The starting design is a 94-residue helical minibinder, and its target is a DUF3253 domain-containing protein from Hyphomicrobiales. All structures here are computed, and the effect of each swap is inferred from those predictions rather than measured.

Target sequence: MSDTPAPDAADGIAELIATMIAERGADKTVCPSEVARAIAGPDETKWRLLMHPIRVEAVKMAKAGALTIRRKGRVVDPDGFKGIYRLGAASESAAAPEEIDEAGAGNSASVRPLSQ

Starting design: SLVEEFLDITYRVLLIFIGNYEGSGTRVAREMKRTARDARRYMREGVTRRELRELLRSVGYIIREFEKDMRENPVQDEVLRAFEELKRIYRRLQ

A model of the two together, with the target as the first chain:
Amino acid sequence: MSDTPAPDAADGIAELIATMIAERGADKTVCPSEVARAIAGPDETKWRLLMHPIRVEAVKMAKAGALTIRRKGRVVDPDGFKGIYRLGAASESAAAPEEIDEAGAGNSASVRPLSQ
Amino acid sequence: SLVEEFLDITYRVLLIFIGNYEGSGTRVAREMKRTARDARRYMREGVTRRELRELLRSVGYIIREFEKDMRENPVQDEVLRAFEELKRIYRRLQ
Repeated sequence: MSDTPAPDAADGIAELIATMIAERGADKTVCPSEVARAIAGPDETKWRLLMHPIRVEAVKMAKAGALTIRRKGRVVDPDGFKGIYRLGAASESAAAPEEIDEAGAGNSASVRPLSQ
Repeated sequence: SLVEEFLDITYRVLLIFIGNYEGSGTRVAREMKRTARDARRYMREGVTRRELRELLRSVGYIIREFEKDMRENPVQDEVLRAFEELKRIYRRLQ
């Protein structure tokens, strides 16, 4: 009992969400109730209590780029969605580019299409 | 009793639904929270006929809104079963 205070339950929820998304694969999604049942077992009187904490953690993870929140199969803004949602793999469509290496100032220049 | 069953099912099932709407600022989210709170209170204190009518109206609204959302957004079977349980008890009190 002299241990440091345990990490809050959010760290355990986040680890499980990440694990379940990874196991499900990039093309599939996880329902929040699956996460709740994995933590608390099949008894709904127990797992239903986790739906709010799971949403809170899922939003934090989405804002950090660790997962996507999806509705109707589309990625949604984690700050602006309502209703039933699913959890999917993070979008890898764009790593933030480094800000390096251009000589800073670009003049405006015409976009140059393929001229061939 | 049927009313006691309705209050219990409403409270349990709405806690499941609230996780999907928390933080959204929508009417349905506010109704879910108020209705679950009321159902819990009524289980402790009893419910009048007027209070039960009001609760039934709120639950009816919530059922319609959640059903619309489920048509477009798949849920796990356990959530669907909870929804069907709420609809069943709601219909018996109509």

The binder's first helix lies along a helical stretch of the target, where binder Arg12 forms a salt bridge with target Glu44 and binder Ile16 rests against target Trp47 and Arg48. From the third helix and the following loop, Phe66, Asp69, Met70, Asn73 and Val75 gather around Ile84, in a target loop. Binder Asp69 and Glu72 pair with target Arg71 and Lys72, while Glu78 on the fourth helix reaches target Arg37 and Trp47. Each mutant is compared with the template, meaning the best design so far.

The first mutant, Q76G, ranks far higher than the starting design. Gln76, in the loop before the binder's fourth helix, leans on target Cys31 and Glu34, whereas glycine only grazes Cys31 and Ser33. The binder shifts, and target Arg55 gains a salt bridge with binder Glu22 and a hydrogen bond to the backbone of binder Ile18. Meanwhile, binder Asn20 lets go of target Gly83 and Ile84. Removing the side chain may give the binder room to settle differently. This mutant becomes the template.

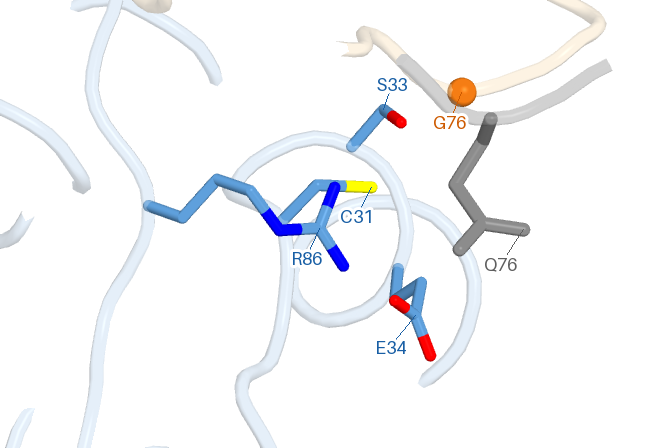
Q76G near target Cys31, Ser33, Glu34 and Arg86, with the old side chain in gray, the new one in orange and target residues in blue. Only one of the repeated predictions is pictured each time, with dashes for its possible hydrogen bonds; the text counts only contacts that most of the models share.

With F66L, predicted binding is much weaker. The phenylalanine ring on the third helix sits against target Ile84, which the smaller leucine hardly reaches. Binder Phe17 picks up a contact with Ile84, but the first helix loses contacts with target Arg48 and Arg55, so the cost may extend beyond the swapped residue. The template stays as it is.

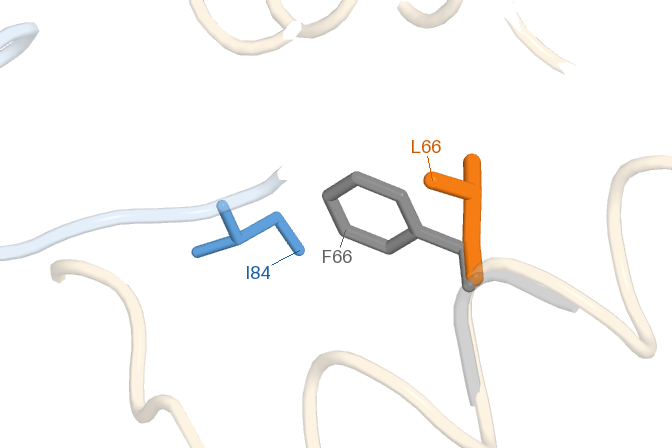
F66L beside target Ile84, with the old binder laid onto the new pose.

N20M/F66L is predicted to boost binding. In the template, Asn20 on the first helix touches target Pro32 and Met51 and hydrogen-bonds to the backbone of Tyr85. Methionine trades those bonds for packing against all three residues plus Ile84, and its backbone bonds to target Arg55. Leu66, unlike the phenylalanine, makes no consistent contact. Since F66L alone ranks far lower on the same template, the gain points to Met20, whose flexible, nonpolar side chain seems to suit this hydrophobic patch. Both swaps are carried forward.

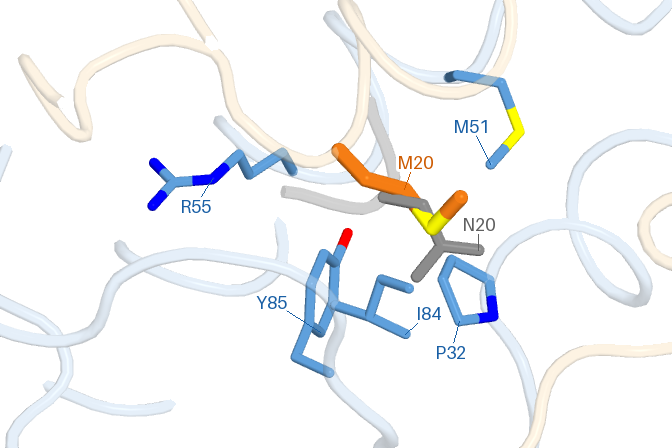
N20M among target Pro32, Met51, Arg55, Ile84 and Tyr85.

The predicted effect of M20Y/M70F is strongly negative. Tyr20 touches the same target residues as Met20, and Phe70 on the third helix meets target Ile84 just as Met70 does, so the contacts do not explain the drop. Rigid rings may fit less comfortably than methionines, but neither swap can be singled out.

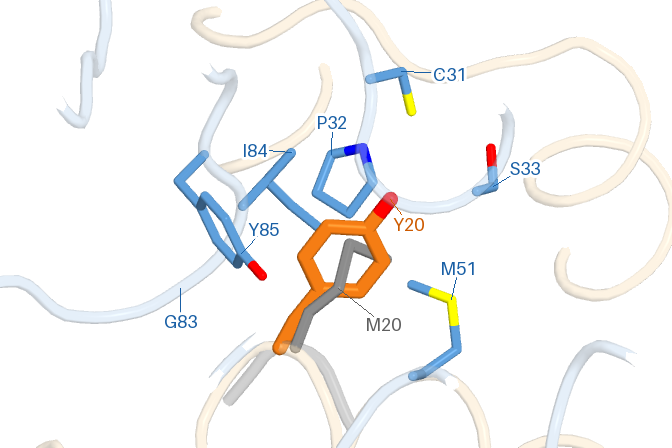
M20Y with surrounding target residues, including Pro32, Met51, Ile84 and Tyr85.

R12Y ranks far below the template. Tyrosine at this first-helix position still touches target Glu44 and also lies against Arg48, but it cannot keep arginine's salt bridge to Glu44. The charge pair appears to be worth more than the added packing.

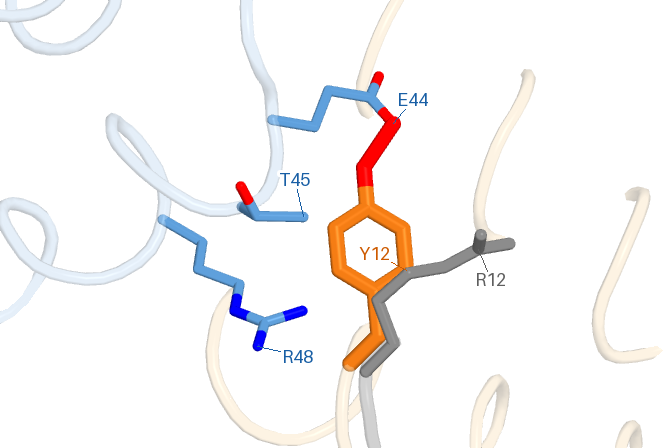
R12Y next to target Glu44, Thr45 and Arg48.

E22P/D69N is predicted to diminish binding sharply. In the template, binder Glu22 touches target His52 and bonds through its backbone to Arg55, while binder Asp69 pairs with target Arg71 and hydrogen-bonds to the backbone of Ile84. The mutant cannot be placed reliably on the target. Proline could distort the end of the first helix, and asparagine lacks the charge for a salt bridge, so either swap might be responsible.

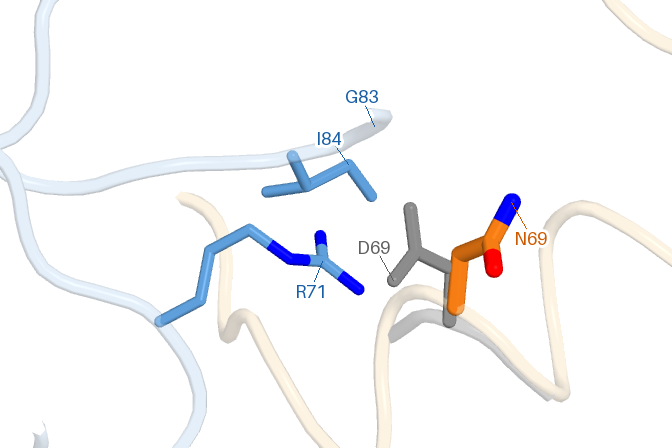
D69N near target Arg71, Gly83 and Ile84, with the mutant laid onto the template's pose.

For I16K/N73V, predicted binding is far weaker. Binder Ile16 contacts target Glu44 and Trp47, and lysine keeps only Trp47. In the binder's loop, Val73 adds contacts with target Tyr85 and Arg86 but lacks asparagine's hydrogen bond to the backbone of target Lys72. The binder shifts, gaining polar contacts through its Glu72 while its Arg12 loses the salt bridge to target Glu44. Those gains apparently fail to cover the losses, though each swap's share is unknown.

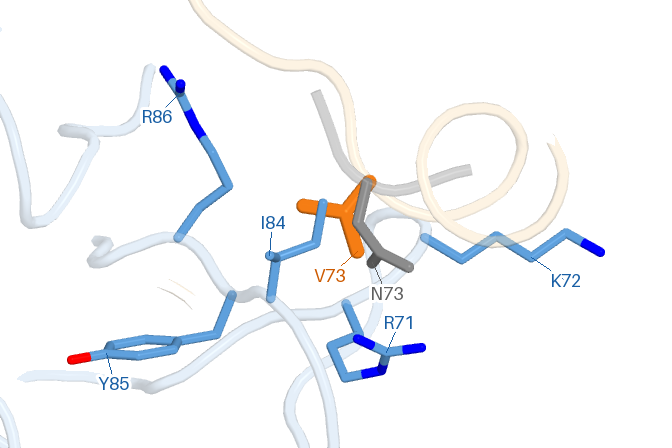
N73V alongside target Arg71, Lys72, Ile84, Tyr85 and Arg86.

S24K/G76I ranks much lower. Ser24, at the end of the binder's first helix, touches target Lys82 in the template, and binder Gly76 skims target Cys31 and Ser33. The mutant's placement is too uncertain to read new contacts from. A lysine might repel Lys82, and isoleucine restores bulk where removing it helped.

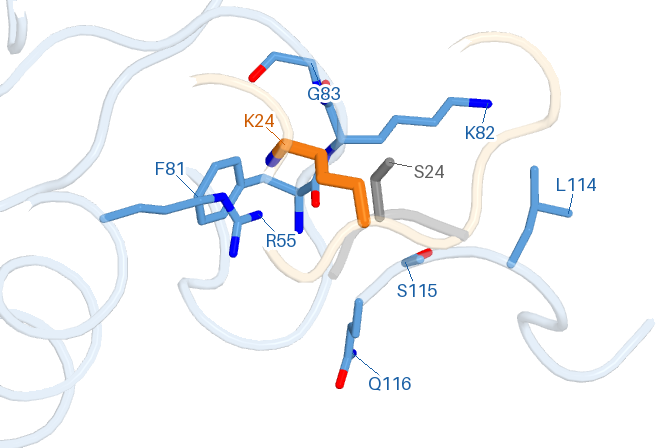
S24K near target Arg55, Phe81, Lys82 and Gly83, with the mutant superimposed on the template's pose.

T26L/D69Y has a large negative predicted effect. The binder adopts a different pose in which neither new residue holds a contact with the target. Gone are the contact of loop residue Thr26 with target Lys82 and the links from binder Asp69 to target Arg71 and Ile84. Both mutants that replace Asp69 fare badly, which suggests that its small, charged side chain matters, although each carries another swap.

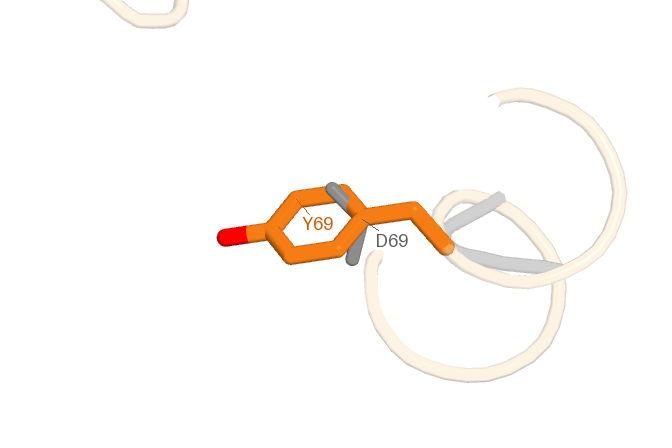
D69Y, with the old binder laid onto the new pose.

G19H ranks about level with the template. Gly19 on the first helix only brushes target Met51, His52 and Arg55, and histidine makes fuller contact with the first two. Binder Glu22 gains a hydrogen bond to target His52, among other adjustments, but binder Met20 loses target Pro32. Gains and losses may cancel, and the template keeps its glycine.

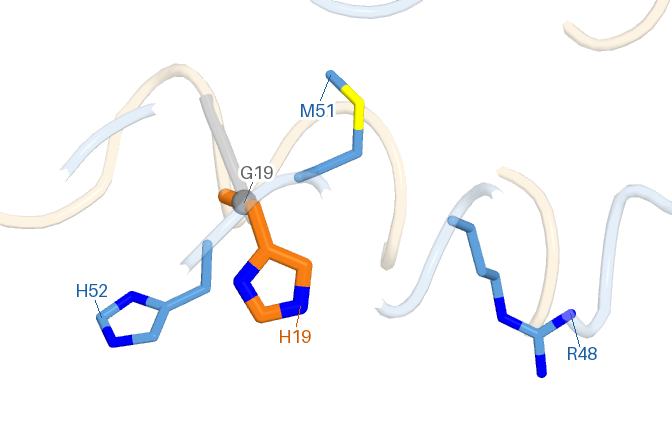
G19H facing target Arg48, Met51 and His52.

Predicted binding is much weaker with M20H. Histidine retains contact with target Met51 and Ile84 and the backbone bond to Arg55, but loses methionine's packing against Pro32 and Tyr85. A polar, rigid ring probably covers this hydrophobic patch less well than a pliable nonpolar chain.

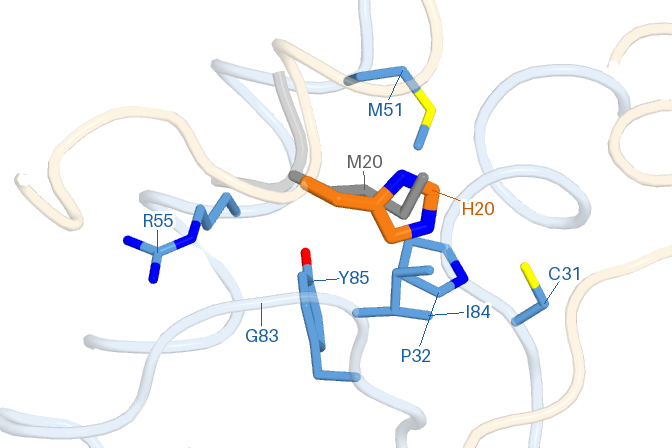
M20H amid target residues including Pro32, Met51, Arg55, Ile84 and Tyr85.

G23S is predicted to diminish binding greatly. Gly23, near the end of the binder's first helix, has no regular partner on the target, yet the serine mutant yields no trustworthy pose. The contacts offer no explanation.

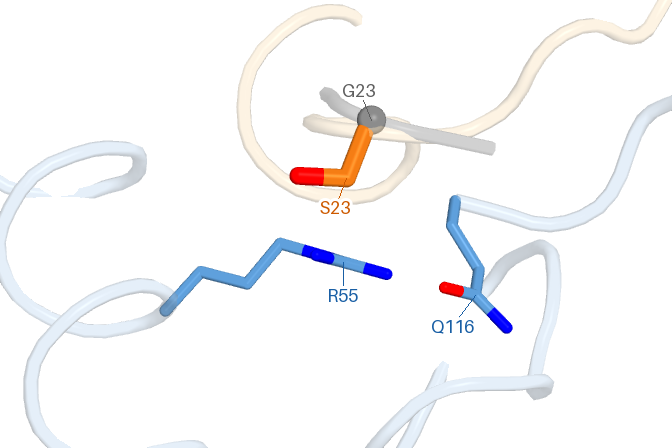
G23S near target Arg55 and Gln116, with the mutant laid onto the template's pose.

G25M/P74W leaves predicted binding essentially unchanged. Both positions are in binder loops, and position 25 makes no lasting target contact as either glycine or methionine. Trp74 keeps the hydrogen bond that Pro74 makes to target Arg86, plausibly because that bond uses the binder's backbone. Neither swap is kept.

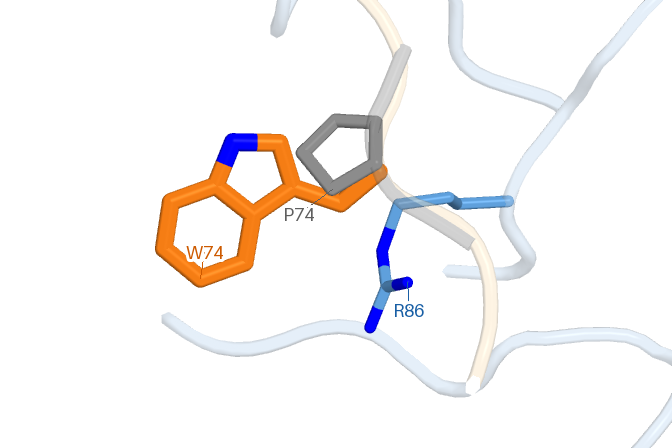
P74W beside target Arg86.

The predicted effect of M70V is positive. Both methionine and valine sit against target Ile84, and the only new feature elsewhere is that binder Arg12 comes close to the like-charged target Arg48, so the contacts do not account for the gain. Perhaps compact valine supplies the same nonpolar contact with less crowding. Val70 joins the template.

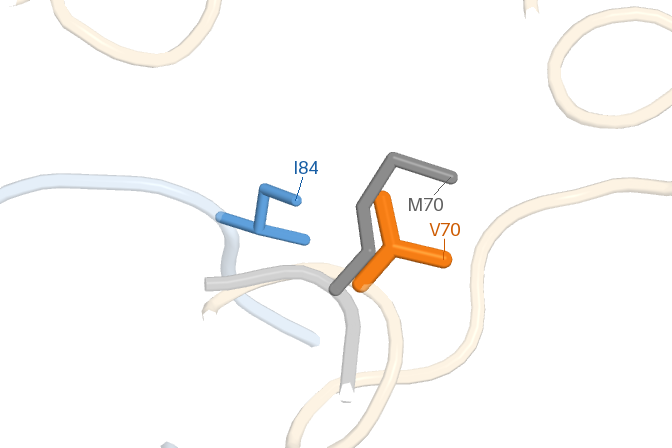
M70V next to target Ile84.

G19I/E22Y ranks far lower than this new template. With no dependable pose, it is unclear what becomes of binder Gly19's light touch on the target, or of binder Glu22's contacts with target His52 and Arg55. Two bulky side chains may crowd this end of the first helix, or the loss of negative charge near Arg55 may matter.

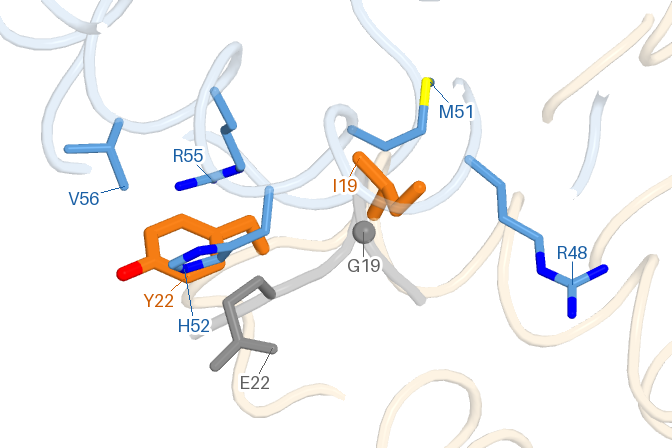
G19I/E22Y near target Arg48, Met51, His52, Arg55 and Val56, with the mutant overlaid on the template's pose.

With G76P, predicted binding is weaker. Proline presses against target Cys31 and Glu34, as the original glutamine does, and binder Asn73 loses its contact with target Arg71. More contact at position 76 again goes with a lower rank, suggesting that this loop benefits from glycine's small size or backbone freedom.

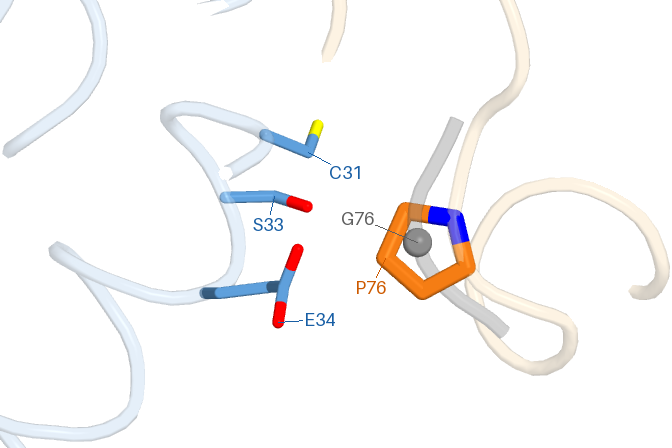
G76P beside target Cys31, Ser33 and Glu34.

The predicted effect of G19W/S24Q is strongly negative. Tryptophan lies against target Met51 and His52, which glycine scarcely reaches, and Gln24 keeps serine's contact with target Lys82. Binder Met20 loses target Pro32, but that also happens in the neutral G19H, so it is unlikely to be the whole cause. The large ring may be too bulky, though Gln24 could also contribute.

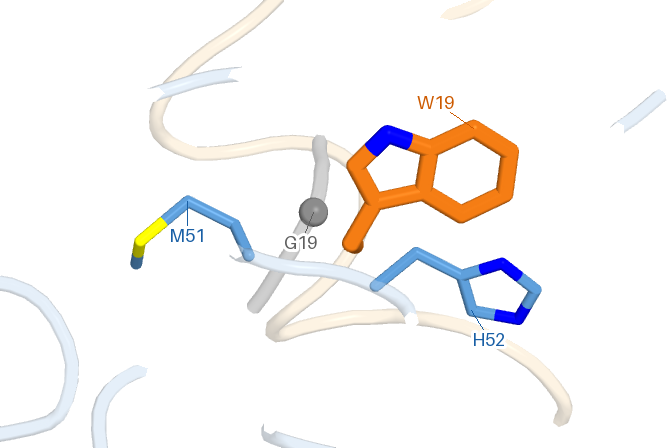
G19W facing target Met51 and His52.

G19L ranks about the same as the template. Leucine reaches target Arg48 and Met51, and binder Glu22 and Ser24 gain hydrogen bonds to target His52 and the backbone of Gly83, respectively. However, binder Met20 loses target Pro32 and Tyr85. As with histidine, filling position 19 seems to come at its neighbor's expense, and the swap is not kept.

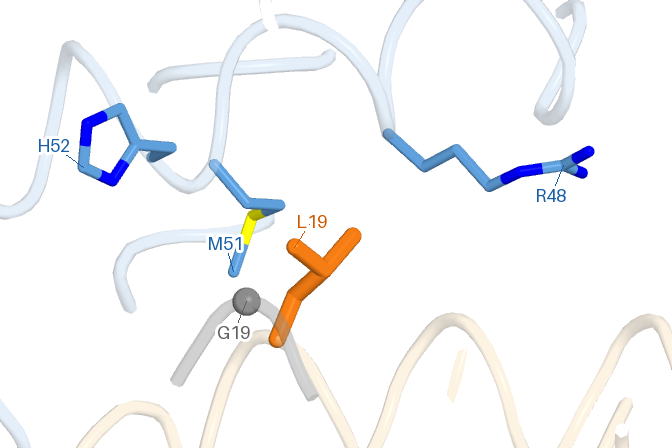
G19L alongside target Arg48, Met51 and His52.

With G23Q/A82L, predicted binding is stronger. On the fourth helix, Leu82 reaches target Glu44, where alanine has no consistent contact. Gln23, like the glycine it replaces, has no regular target partner, and binder Glu22 loses its backbone bond to target Arg55. The leucine's extra reach is a plausible cause, but glutamine also favors helices more than glycine does, and the two effects cannot be separated. Both swaps are kept.

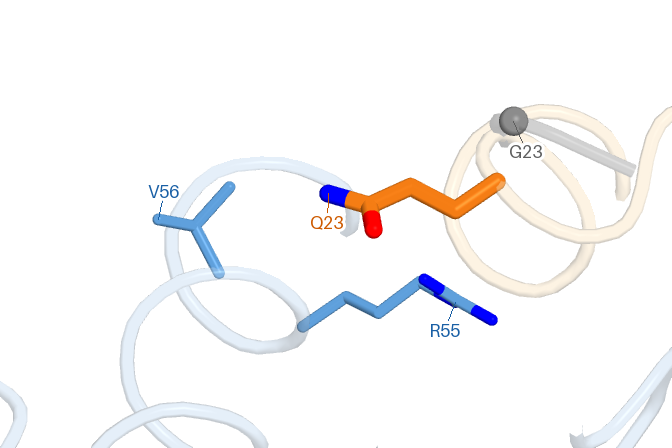
G23Q near target Arg55 and Val56.

The best design overall is therefore N20M/G23Q/F66L/M70V/Q76G/A82L. It ranks far higher than the starting design, and its interface is predicted with confidence.

Final design: SLVEEFLDITYRVLLIFIGMYEQSGTRVAREMKRTARDARRYMREGVTRRELRELLRSVGYIIRELEKDVRENPVGDEVLRLFEELKRIYRRLQ

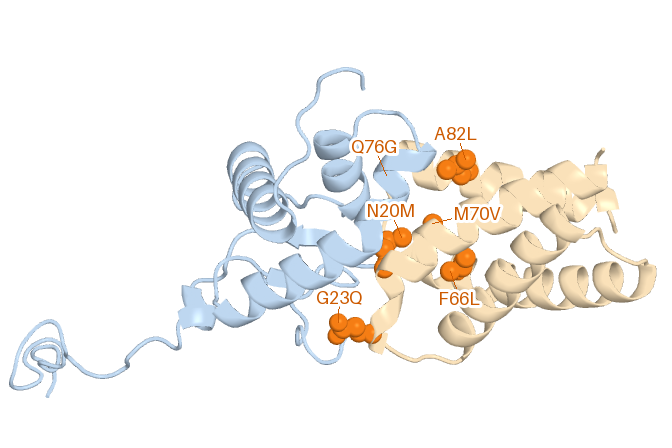
The final complex, with the target in pale blue, the binder in pale orange and side chains that differ from the start as orange spheres.

Against this target, the predictions favor nonpolar side chains that fit the patch formed by its Pro32, Met51, Ile84 and Tyr85. At binder position 20, methionine is preferred to asparagine or histidine, and possibly to tyrosine. At position 70, valine is preferred to methionine, joining binder Phe17, Tyr21 and Val75 around target Ile84. Leu66 comes along with Met20 and is unfavorable alone. Binder Ile16, Val79 and Leu82 cover the region of target Glu44 and Trp47, although Leu82 is tested only together with Gln23.

Around that packing, the predictions favor keeping the polar anchors. The clearest is binder Arg12, paired with target Glu44. Double swaps also suggest keeping binder Asp69 for target Arg71 and binder Asn73 for the backbone of target Lys72. Extra contact is not enough in itself: histidine or leucine at binder position 19 brings no predicted gain, and position 76 does best as glycine. The choices to avoid are serine at 23, rings at 20, larger residues at 76 and swaps that remove the charge at 12 or, probably, 69.